The target is the MazG nucleotide pyrophosphohydrolase domain-containing protein from Isobaculum melis.

Target sequence: MEKNGARIIELSRKVIDDSYTVVDYLEEGEDREAQEYLVLAKEGMDQLWYEIGVAEGTADSGRDVSELMYLMQYVYMASTGLTMAKGKIKC

Starting nanobody, numbered sequentially along the chain: QVQLVESGGGLVQPRGSLRLSCAASGFLSSNAPVSWYRQAPGKEREMVSTIRGRRGRTNYSDSVKGRFTISRDNAKNTVYLHMNSLKPEDTAVYYCNARLFLGDPWGQGTQVTVSS

A model of the two together, with the target as the first chain:
């Protein structure tokens, strides 16, 4: 497997899912569990940025660049989800 | 951008059953809150049921509790409303809504009519 698009989508899904889980636990008053999932979301986001770097470094066609631009929509959603979850904890 | 499309509405007799589907186009997190609302003619839109969180926590309005079940199929990116023991007062347009980090999309609605 020489391209990592599916991995980027899966990591993005995980970050987003974990970010929603943070918010869900906070709304239930379960702050310790929310913090645990915030750590997971941050780790997932770090892995996601690593995979984006790999994808940028291995792009060798206009089609690869177009696919990367498409994948950045998922990355944007993940980044936004993490930011919103972090904001909920500090409030 | 996520778009929601409801389906499964129709005409059904009292005490009948119906399954509504809310299919998402684009990415919808399995943990995002998704709700069904309904609006009868001349009435305000009211919440019917919500499913949320990684464990699939559910909530129901008192008027439907015990008769309706909300569920989620993450593989199909779809949320269902299973309606049993239908009554004429359940007649309404049913809408699904998602609470996303980037917007709160609504579907176009599907008509449910309960009549003898």
């Amino acid at each position: 497997m020489e391209k990592n698009g599916a991995r980027i989508i899966e990591l993005s899904r995980k970050v987003i899912d974990d970010s929603y889980t943070v918010v869900d636990y906070l709304e239930e008053g379960e702050d310790r569990e929310a913090q645990e999932y915030l750590v997971l979301a941050k780790e997932g986001m770090d892995q996601l940025w690593y995979e984006i770097g790999v994808a940028e470094g291995t792009a060798d066609s206009g089609r690869d660049v177009s696919e990367l631009m498409y994948l950045m929509q998922y990355v944007y959603m993940a980044s936004t989800g993490l930011t919103m979850a972090k904001g909920k904890i500090k409030c | 951008q996520v778009q929601l499309v409801e389906s499964g509405g129709g005409l059904v007799q009292p005490r009948g059953s119906l399954r509504l589907s809310c299919a998402a186009s684009g990415f919808l997190s399995s943990n995002a809150p998704v709700s069904w609302y309904r609006q009868a003619p001349g009435k305000e839109r009211e919440m019917v049921s919500t499913i949320r969180g990684r464990r699939g926590r559910t909530n129901y309005s008192d008027s439907v509790k015990g008769r309706f079940t909300i569920s989620r199929d993450n593989a199909k990116n779809t949320v269902y409303l299973h309606m049993n023991s239908l009554k004429p007062e359940d007649t309404a347009v049913y809408y699904c809504n998602a609470r996303l980090f980037l917007g709160d999309p609504w579907g176009q609605g599907t008509q449910v009519t309960v009549s003898s």

All structures and outcomes here come from predictions, not measurements.

Mutant 1, p.Arg99Asp in CDR3, is a large predicted gain. The starting nanobody cannot be placed reliably, whereas this one docks, with Asp99 hydrogen bonding to target Tyr20 through both backbone and side chain. Replacing a long cation with a short carboxylate may let the loop settle against the target helix. This design becomes the reference.

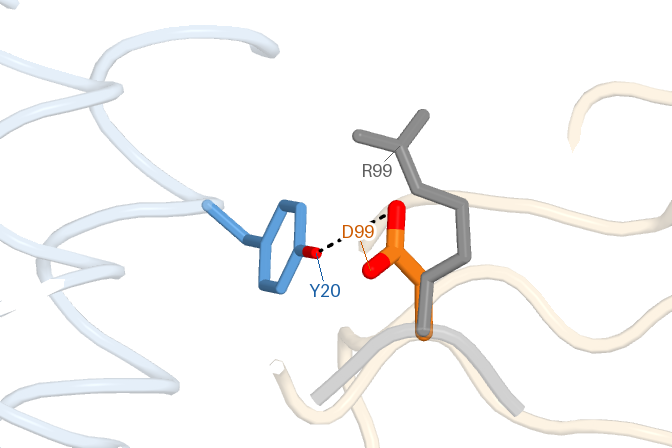
The p.Arg99Asp site near target Tyr20, with the old binder laid onto the new pose (old side chain gray, new orange, target residues blue). The close-ups each come from a single predicted structure, whose polar contacts are dashed; the description keeps to bonds found in a majority of the models.

Mutant 2, p.Ser29Arg in CDR1, comes out far behind in the prediction. Ser29 rests against target Ile16 and hydrogen bonds to Asp17; with arginine, no dependable pose emerges. The site probably lacks room for a long side chain, despite the attractive charge nearby.

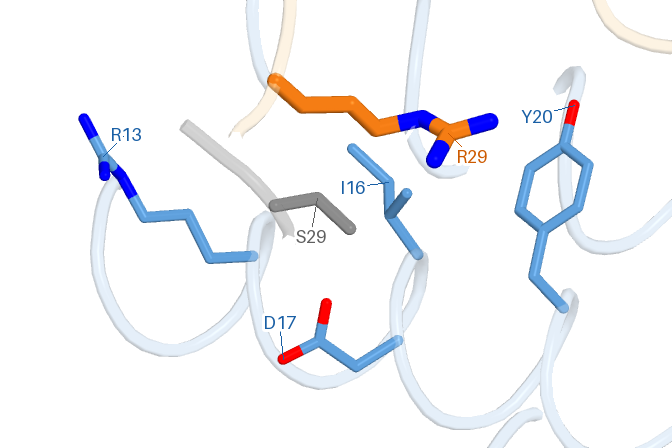
The p.Ser29Arg site with target Arg13, Ile16, Asp17 and Tyr20.

With mutant 3, p.Pro33Val, computed binding goes down sharply. Pro33 in CDR1 lies against target Tyr20, and the valine version has no reliable placement. Valine is also nonpolar, so proline's ring shape or backbone restraint may be what matters.

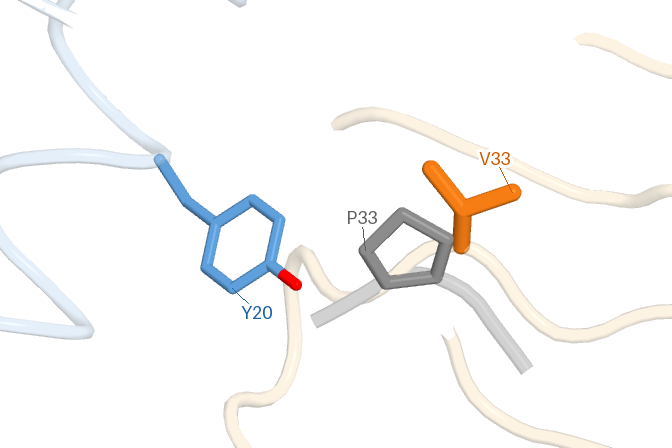
The p.Pro33Val site beside target Tyr20.

Mutant 4, p.Arg57Asn in CDR2, comes out about level in the prediction. Arg57 forms salt bridges with target Glu27 and Glu28, while asparagine makes no lasting contact. These bridges appear dispensable, perhaps because neighboring binder arginines also serve this acidic patch. The reference keeps Arg57.

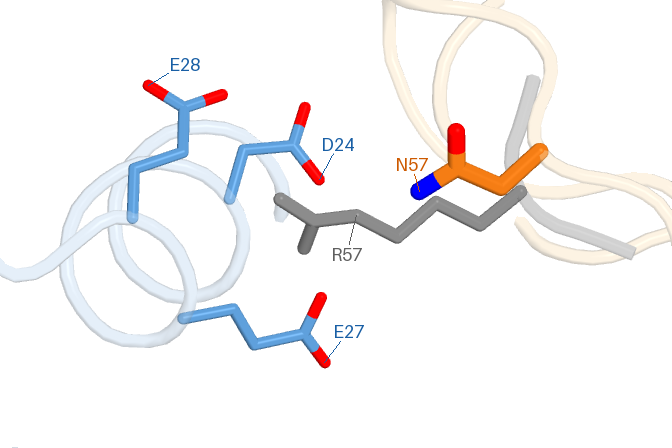
The p.Arg57Asn site with target Asp24, Glu27 and Glu28.

Mutant 5 combines p.Phe27Ile, p.Arg55Lys and p.Phe101Val, and greatly underperforms in silico. In the reference, Phe27 meets target Ile9, Arg13 and Tyr74, Arg55 pairs with target Glu28, and Phe101 covers target Tyr20, Met77, Thr80 and Gly81. The mutant has no convincing pose. Lost aromatic surface is a plausible cause, but the substitutions cannot be judged separately.

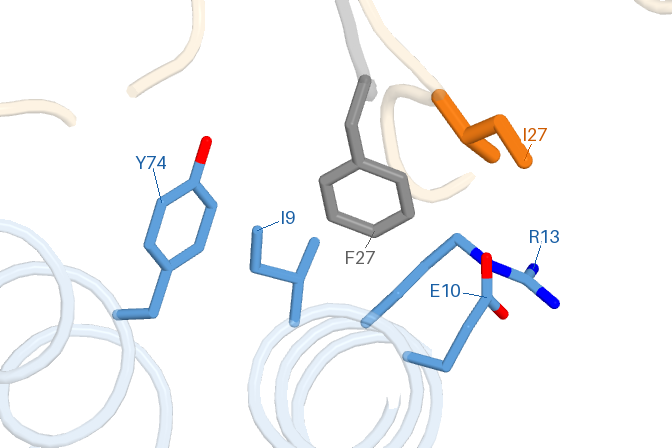
The p.Phe27Ile site with target Ile9, Glu10, Arg13 and Tyr74, the mutant laid onto the earlier pose.

Mutant 6, carrying p.Leu28Val, p.Pro33His and p.Gly53Arg, is a large predicted loss. Leu28 and Gly53 only graze target Arg13 and Asp24, respectively, while Pro33 leans on target Tyr20. Docking becomes uncertain. Given mutant 3, removing the proline could be enough, although the other changes may contribute.

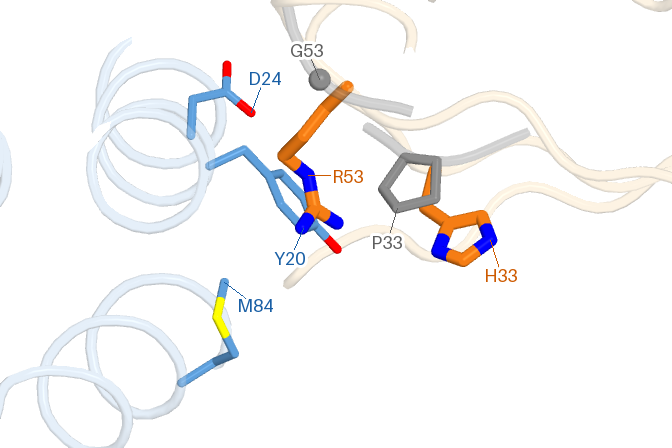
The p.Gly53Arg and p.Pro33His sites with target Tyr20, Asp24 and Met84, the mutant laid onto the earlier pose.

Mutant 7 combines p.Asn31Val, p.Arg57Lys and p.Leu102Ser, and comes out ahead in the prediction. Asn31 in CDR1 hydrogen bonds to target Asp17 and Thr21; valine instead packs against Asp17 and Tyr20. Lys57 bridges to target Asp24 and Glu27 rather than Glu27 and Glu28, and Ser102 keeps leucine's contact with target Met77.

Elsewhere, Ser29 leaves target Ile16, Ser30 loses its backbone hydrogen bond to target Asp17, and Asp99 loses its side-chain bond to target Tyr20. Extra nonpolar packing around that tyrosine may outweigh these losses, though no substitution can claim the credit alone. All three enter the reference.

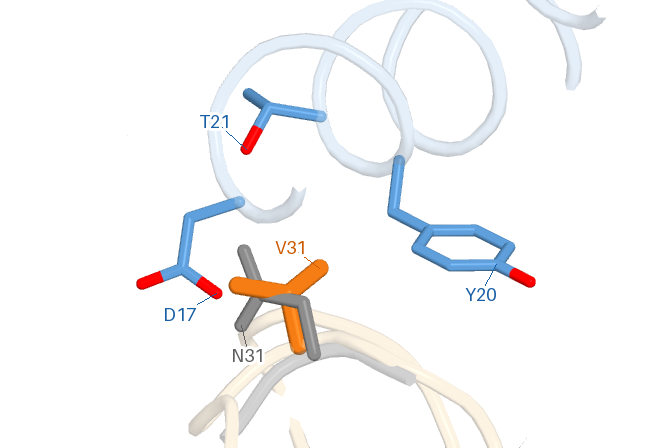
The p.Asn31Val site with target Asp17, Tyr20 and Thr21.

For mutant 8, with p.Phe27Ile, p.Ser30Asp and p.Asp99Ser, computed binding goes down steeply. Phe27 spans target Arg13, Ile16, Tyr74 and Met77, whereas isoleucine reaches Tyr70 and Tyr74. Position 30 trades a faint touch on target Asp17 for a salt bridge with Arg13, and Ser99 lacks the backbone bond to target Tyr20.

The pose shifts: binder Val31 and Ala32 leave target Tyr20, binder Arg52 engages target Tyr20 and Asp24, and binder Leu28 replaces Val2 against target Tyr74. The new contacts apparently cannot repay the disturbed packing, and the reference stands.

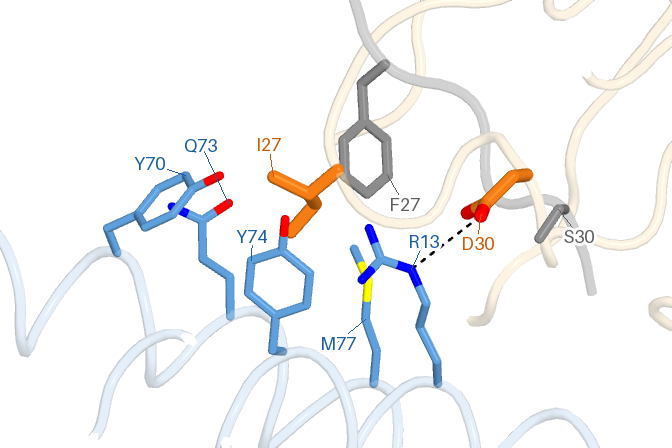
The p.Phe27Ile and p.Ser30Asp sites with target Arg13, Tyr70, Tyr74 and Met77, the old binder laid onto the new pose.

Mutant 9, p.Arg54Lys in CDR2, underperforms by a wide margin in silico. Arg54 lies against target Asp24 and Tyr25 and forms salt bridges with Asp24 and Glu28. Lysine keeps the backbone hydrogen bond to target Asp24 and touches Thr21, but makes neither bridge. Binder Arg55 and Ser102 also lose target Glu28 and Met77, respectively. The site seems to need arginine's broad guanidinium group as well as its charge.

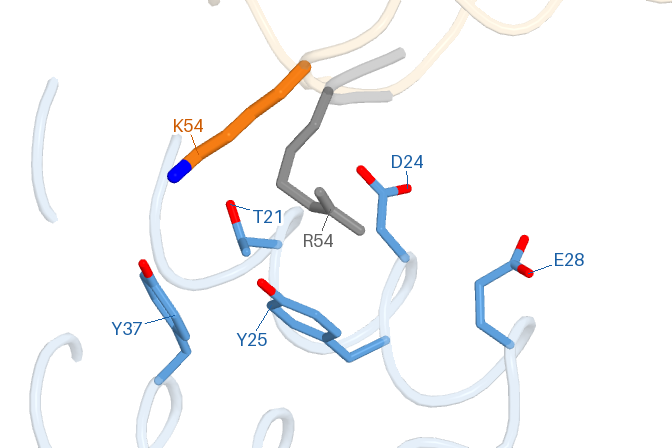
The p.Arg54Lys site with target Thr21, Asp24, Tyr25 and Glu28.

Mutant 10, p.Ala32Val, brings a heavy predicted loss. Ala32 in CDR1 sits against target Tyr20, and with valine the complex is no longer modelled with confidence. A branched side chain probably crowds a space suited to a methyl group.

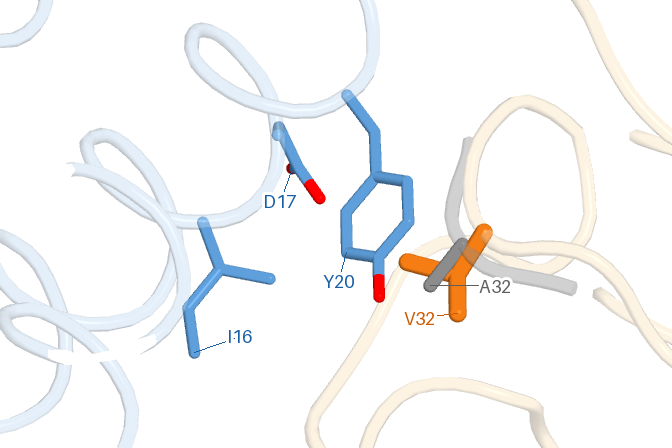
The p.Ala32Val site with target Ile16, Asp17 and Tyr20.

Mutant 11 combines p.Val31Arg, p.Lys57Arg and p.Asp99Arg, and falls far behind in the prediction. In the reference, Val31 and Asp99 both engage target Tyr20, and Lys57 pairs with target Asp24 and Glu27; the mutant finds no trustworthy pose. Arg57 is tolerated in earlier designs, so suspicion falls on Arg31 and on Arg99, which the poorly placed starting nanobody shares.

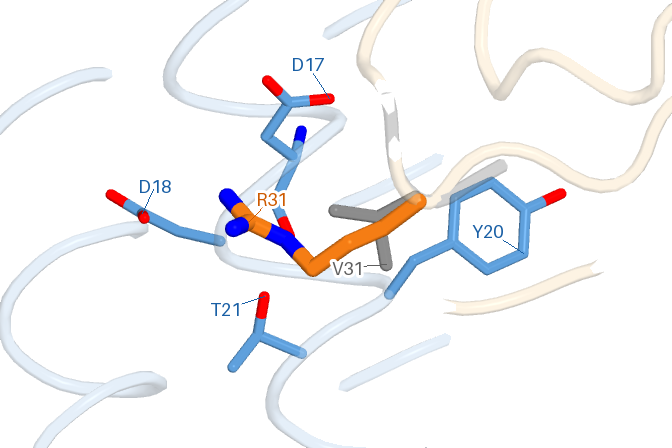
The p.Val31Arg site with target Asp17, Asp18, Tyr20 and Thr21, the mutant laid onto the earlier pose.

With mutant 12, p.Arg54Ile, computed binding goes down. The arginine's network with target Asp24, Tyr25 and Glu28 disappears, and the nanobody docks differently, with Ile54 against target Arg13. Isoleucine cannot pair with carboxylates, which may explain the move. The contacts do not show why this costs less than lysine.

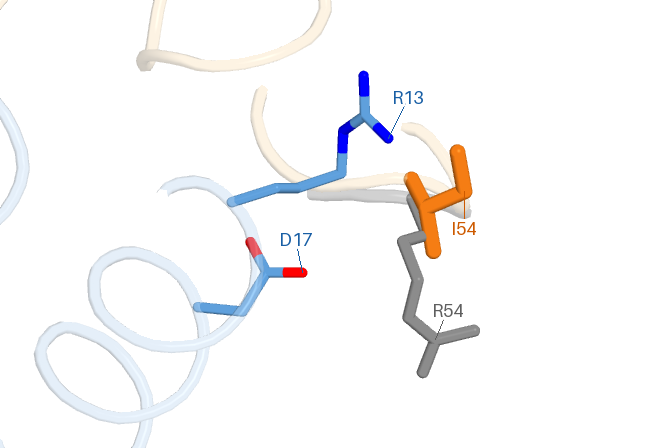
The p.Arg54Ile site with target Arg13 and Asp17, the old binder laid onto the new pose.

Mutant 13, p.Gly53Leu in CDR2, is a large predicted loss. Gly53 merely brushes target Asp24, yet leucine leaves the docking unresolved. Glycine may provide the space or backbone geometry that positions the binder's neighboring Arg54.

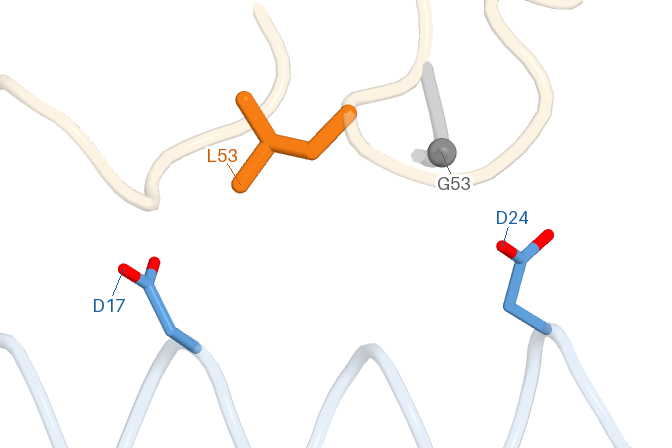
The p.Gly53Leu site with target Asp17 and Asp24, the mutant laid onto the earlier pose.

Mutant 14, p.Leu28Phe in CDR1, outperforms the reference in silico. Both side chains make only glancing contact with target Arg13, so direct contacts do not explain the result. Binder Phe27 gains packing against target Ile9 while framework Val2 leaves target Tyr74, suggesting a small loop adjustment. Phe28 is carried forward.

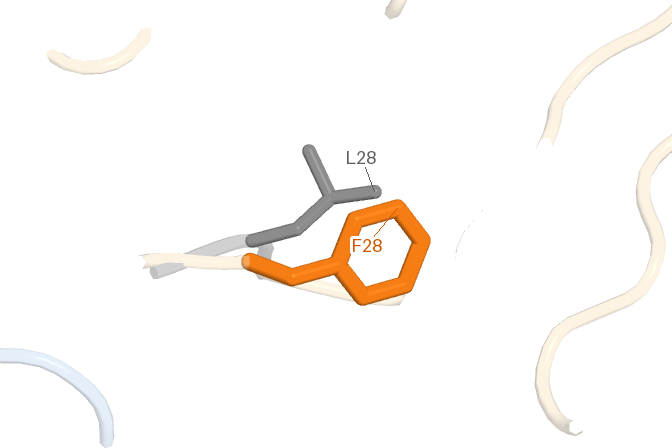
The p.Leu28Phe site, with no target residue near enough to draw.

Mutant 15, p.Phe27Leu, comes out far behind in the prediction. Leucine retains target Arg13, Ile16, Tyr74 and Met77 but misses Ile9. Binder Lys57 also loses its bridge to target Glu27, and Ser102 its contact with target Met77. The larger, flat ring probably fills this helical surface better and steadies the wider interface.

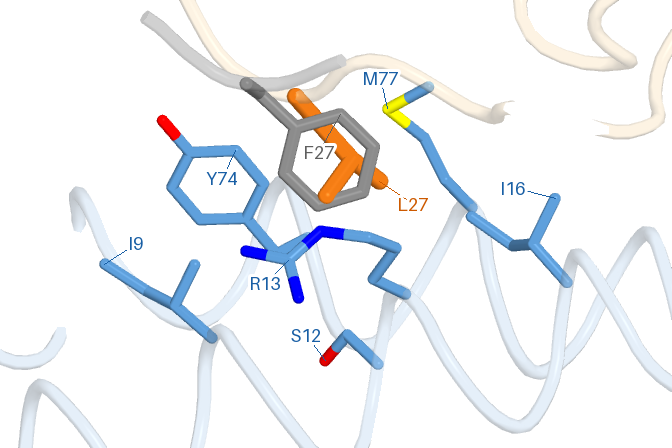
The p.Phe27Leu site with target Ile9, Arg13, Ile16, Tyr74 and Met77.

For mutant 16, with p.Arg54His, p.Asp99Arg and p.Leu100Val, computed binding goes down sharply. In the reference, Arg54 bridges target Asp24 and Glu28, the Asp99 backbone bonds to target Tyr20, and Leu100 skims target Ile16 and Met77. No reliable pose remains. Histidine is shorter and mostly neutral, and Arg99 is already suspect, but the individual effects are unresolved.

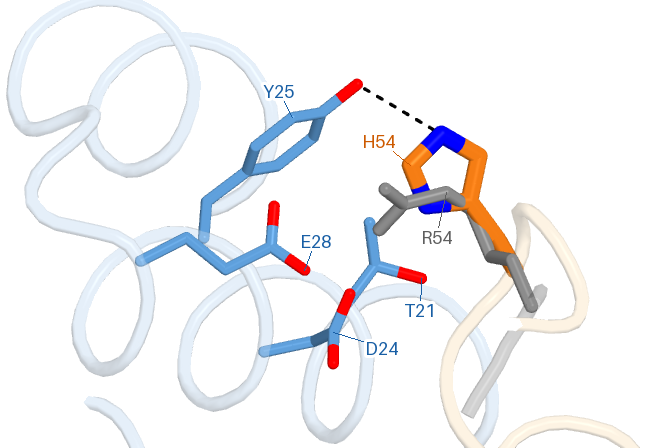
The p.Arg54His site with target Thr21, Asp24, Tyr25 and Glu28.

The best design is mutant 14, carrying p.Leu28Phe, p.Asn31Val, p.Arg57Lys, p.Arg99Asp and p.Leu102Ser. It is a large predicted gain over the start, with an interface modelled at moderate confidence.

Final sequence: QVQLVESGGGLVQPRGSLRLSCAASGFFSSVAPVSWYRQAPGKEREMVSTIRGRRGKTNYSDSVKGRFTISRDNAKNTVYLHMNSLKPEDTAVYYCNADLFSGDPWGQGTQVTVSS

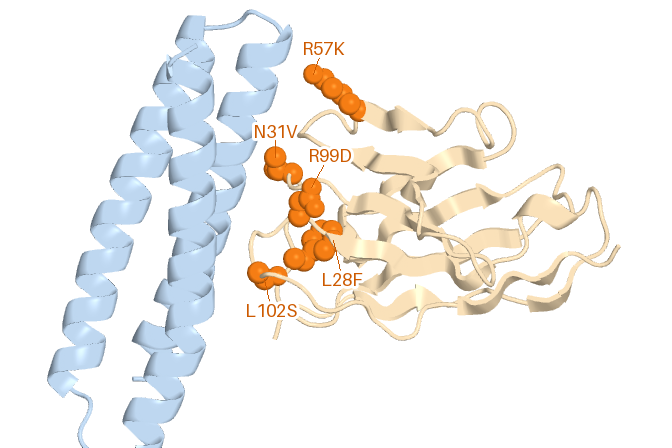
The final complex, with the target pale blue, the binder pale orange and side chains that differ from the start as orange spheres.

The predictions favor aromatic packing on the target's helices: binder Phe27 against target Ile9, Arg13, Ile16, Tyr74 and Met77, and binder Phe101, never changed alone, against target Tyr20, Met77, Thr80, Gly81 and Met84. Binder Phe28 seems to help indirectly. Around target Asp17 and Tyr20, they favor compact binder residues: Ser29 for hydrogen bonding, and Val31, Ala32 and Pro33 for packing. Aspartate is preferred at binder position 99, perhaps for loop shape, since its remaining bond uses the backbone.

Opposite target Asp24, Glu27 and Glu28, the predictions favor a positive CDR2, with arginine specifically at 54, support from Arg52 and Arg55, and more freedom at 57. They disfavor added bulk at binder positions 29, 32 and 53, arginine at 99, and replacement of Phe27, Pro33 or Arg54, even by chemically similar residues.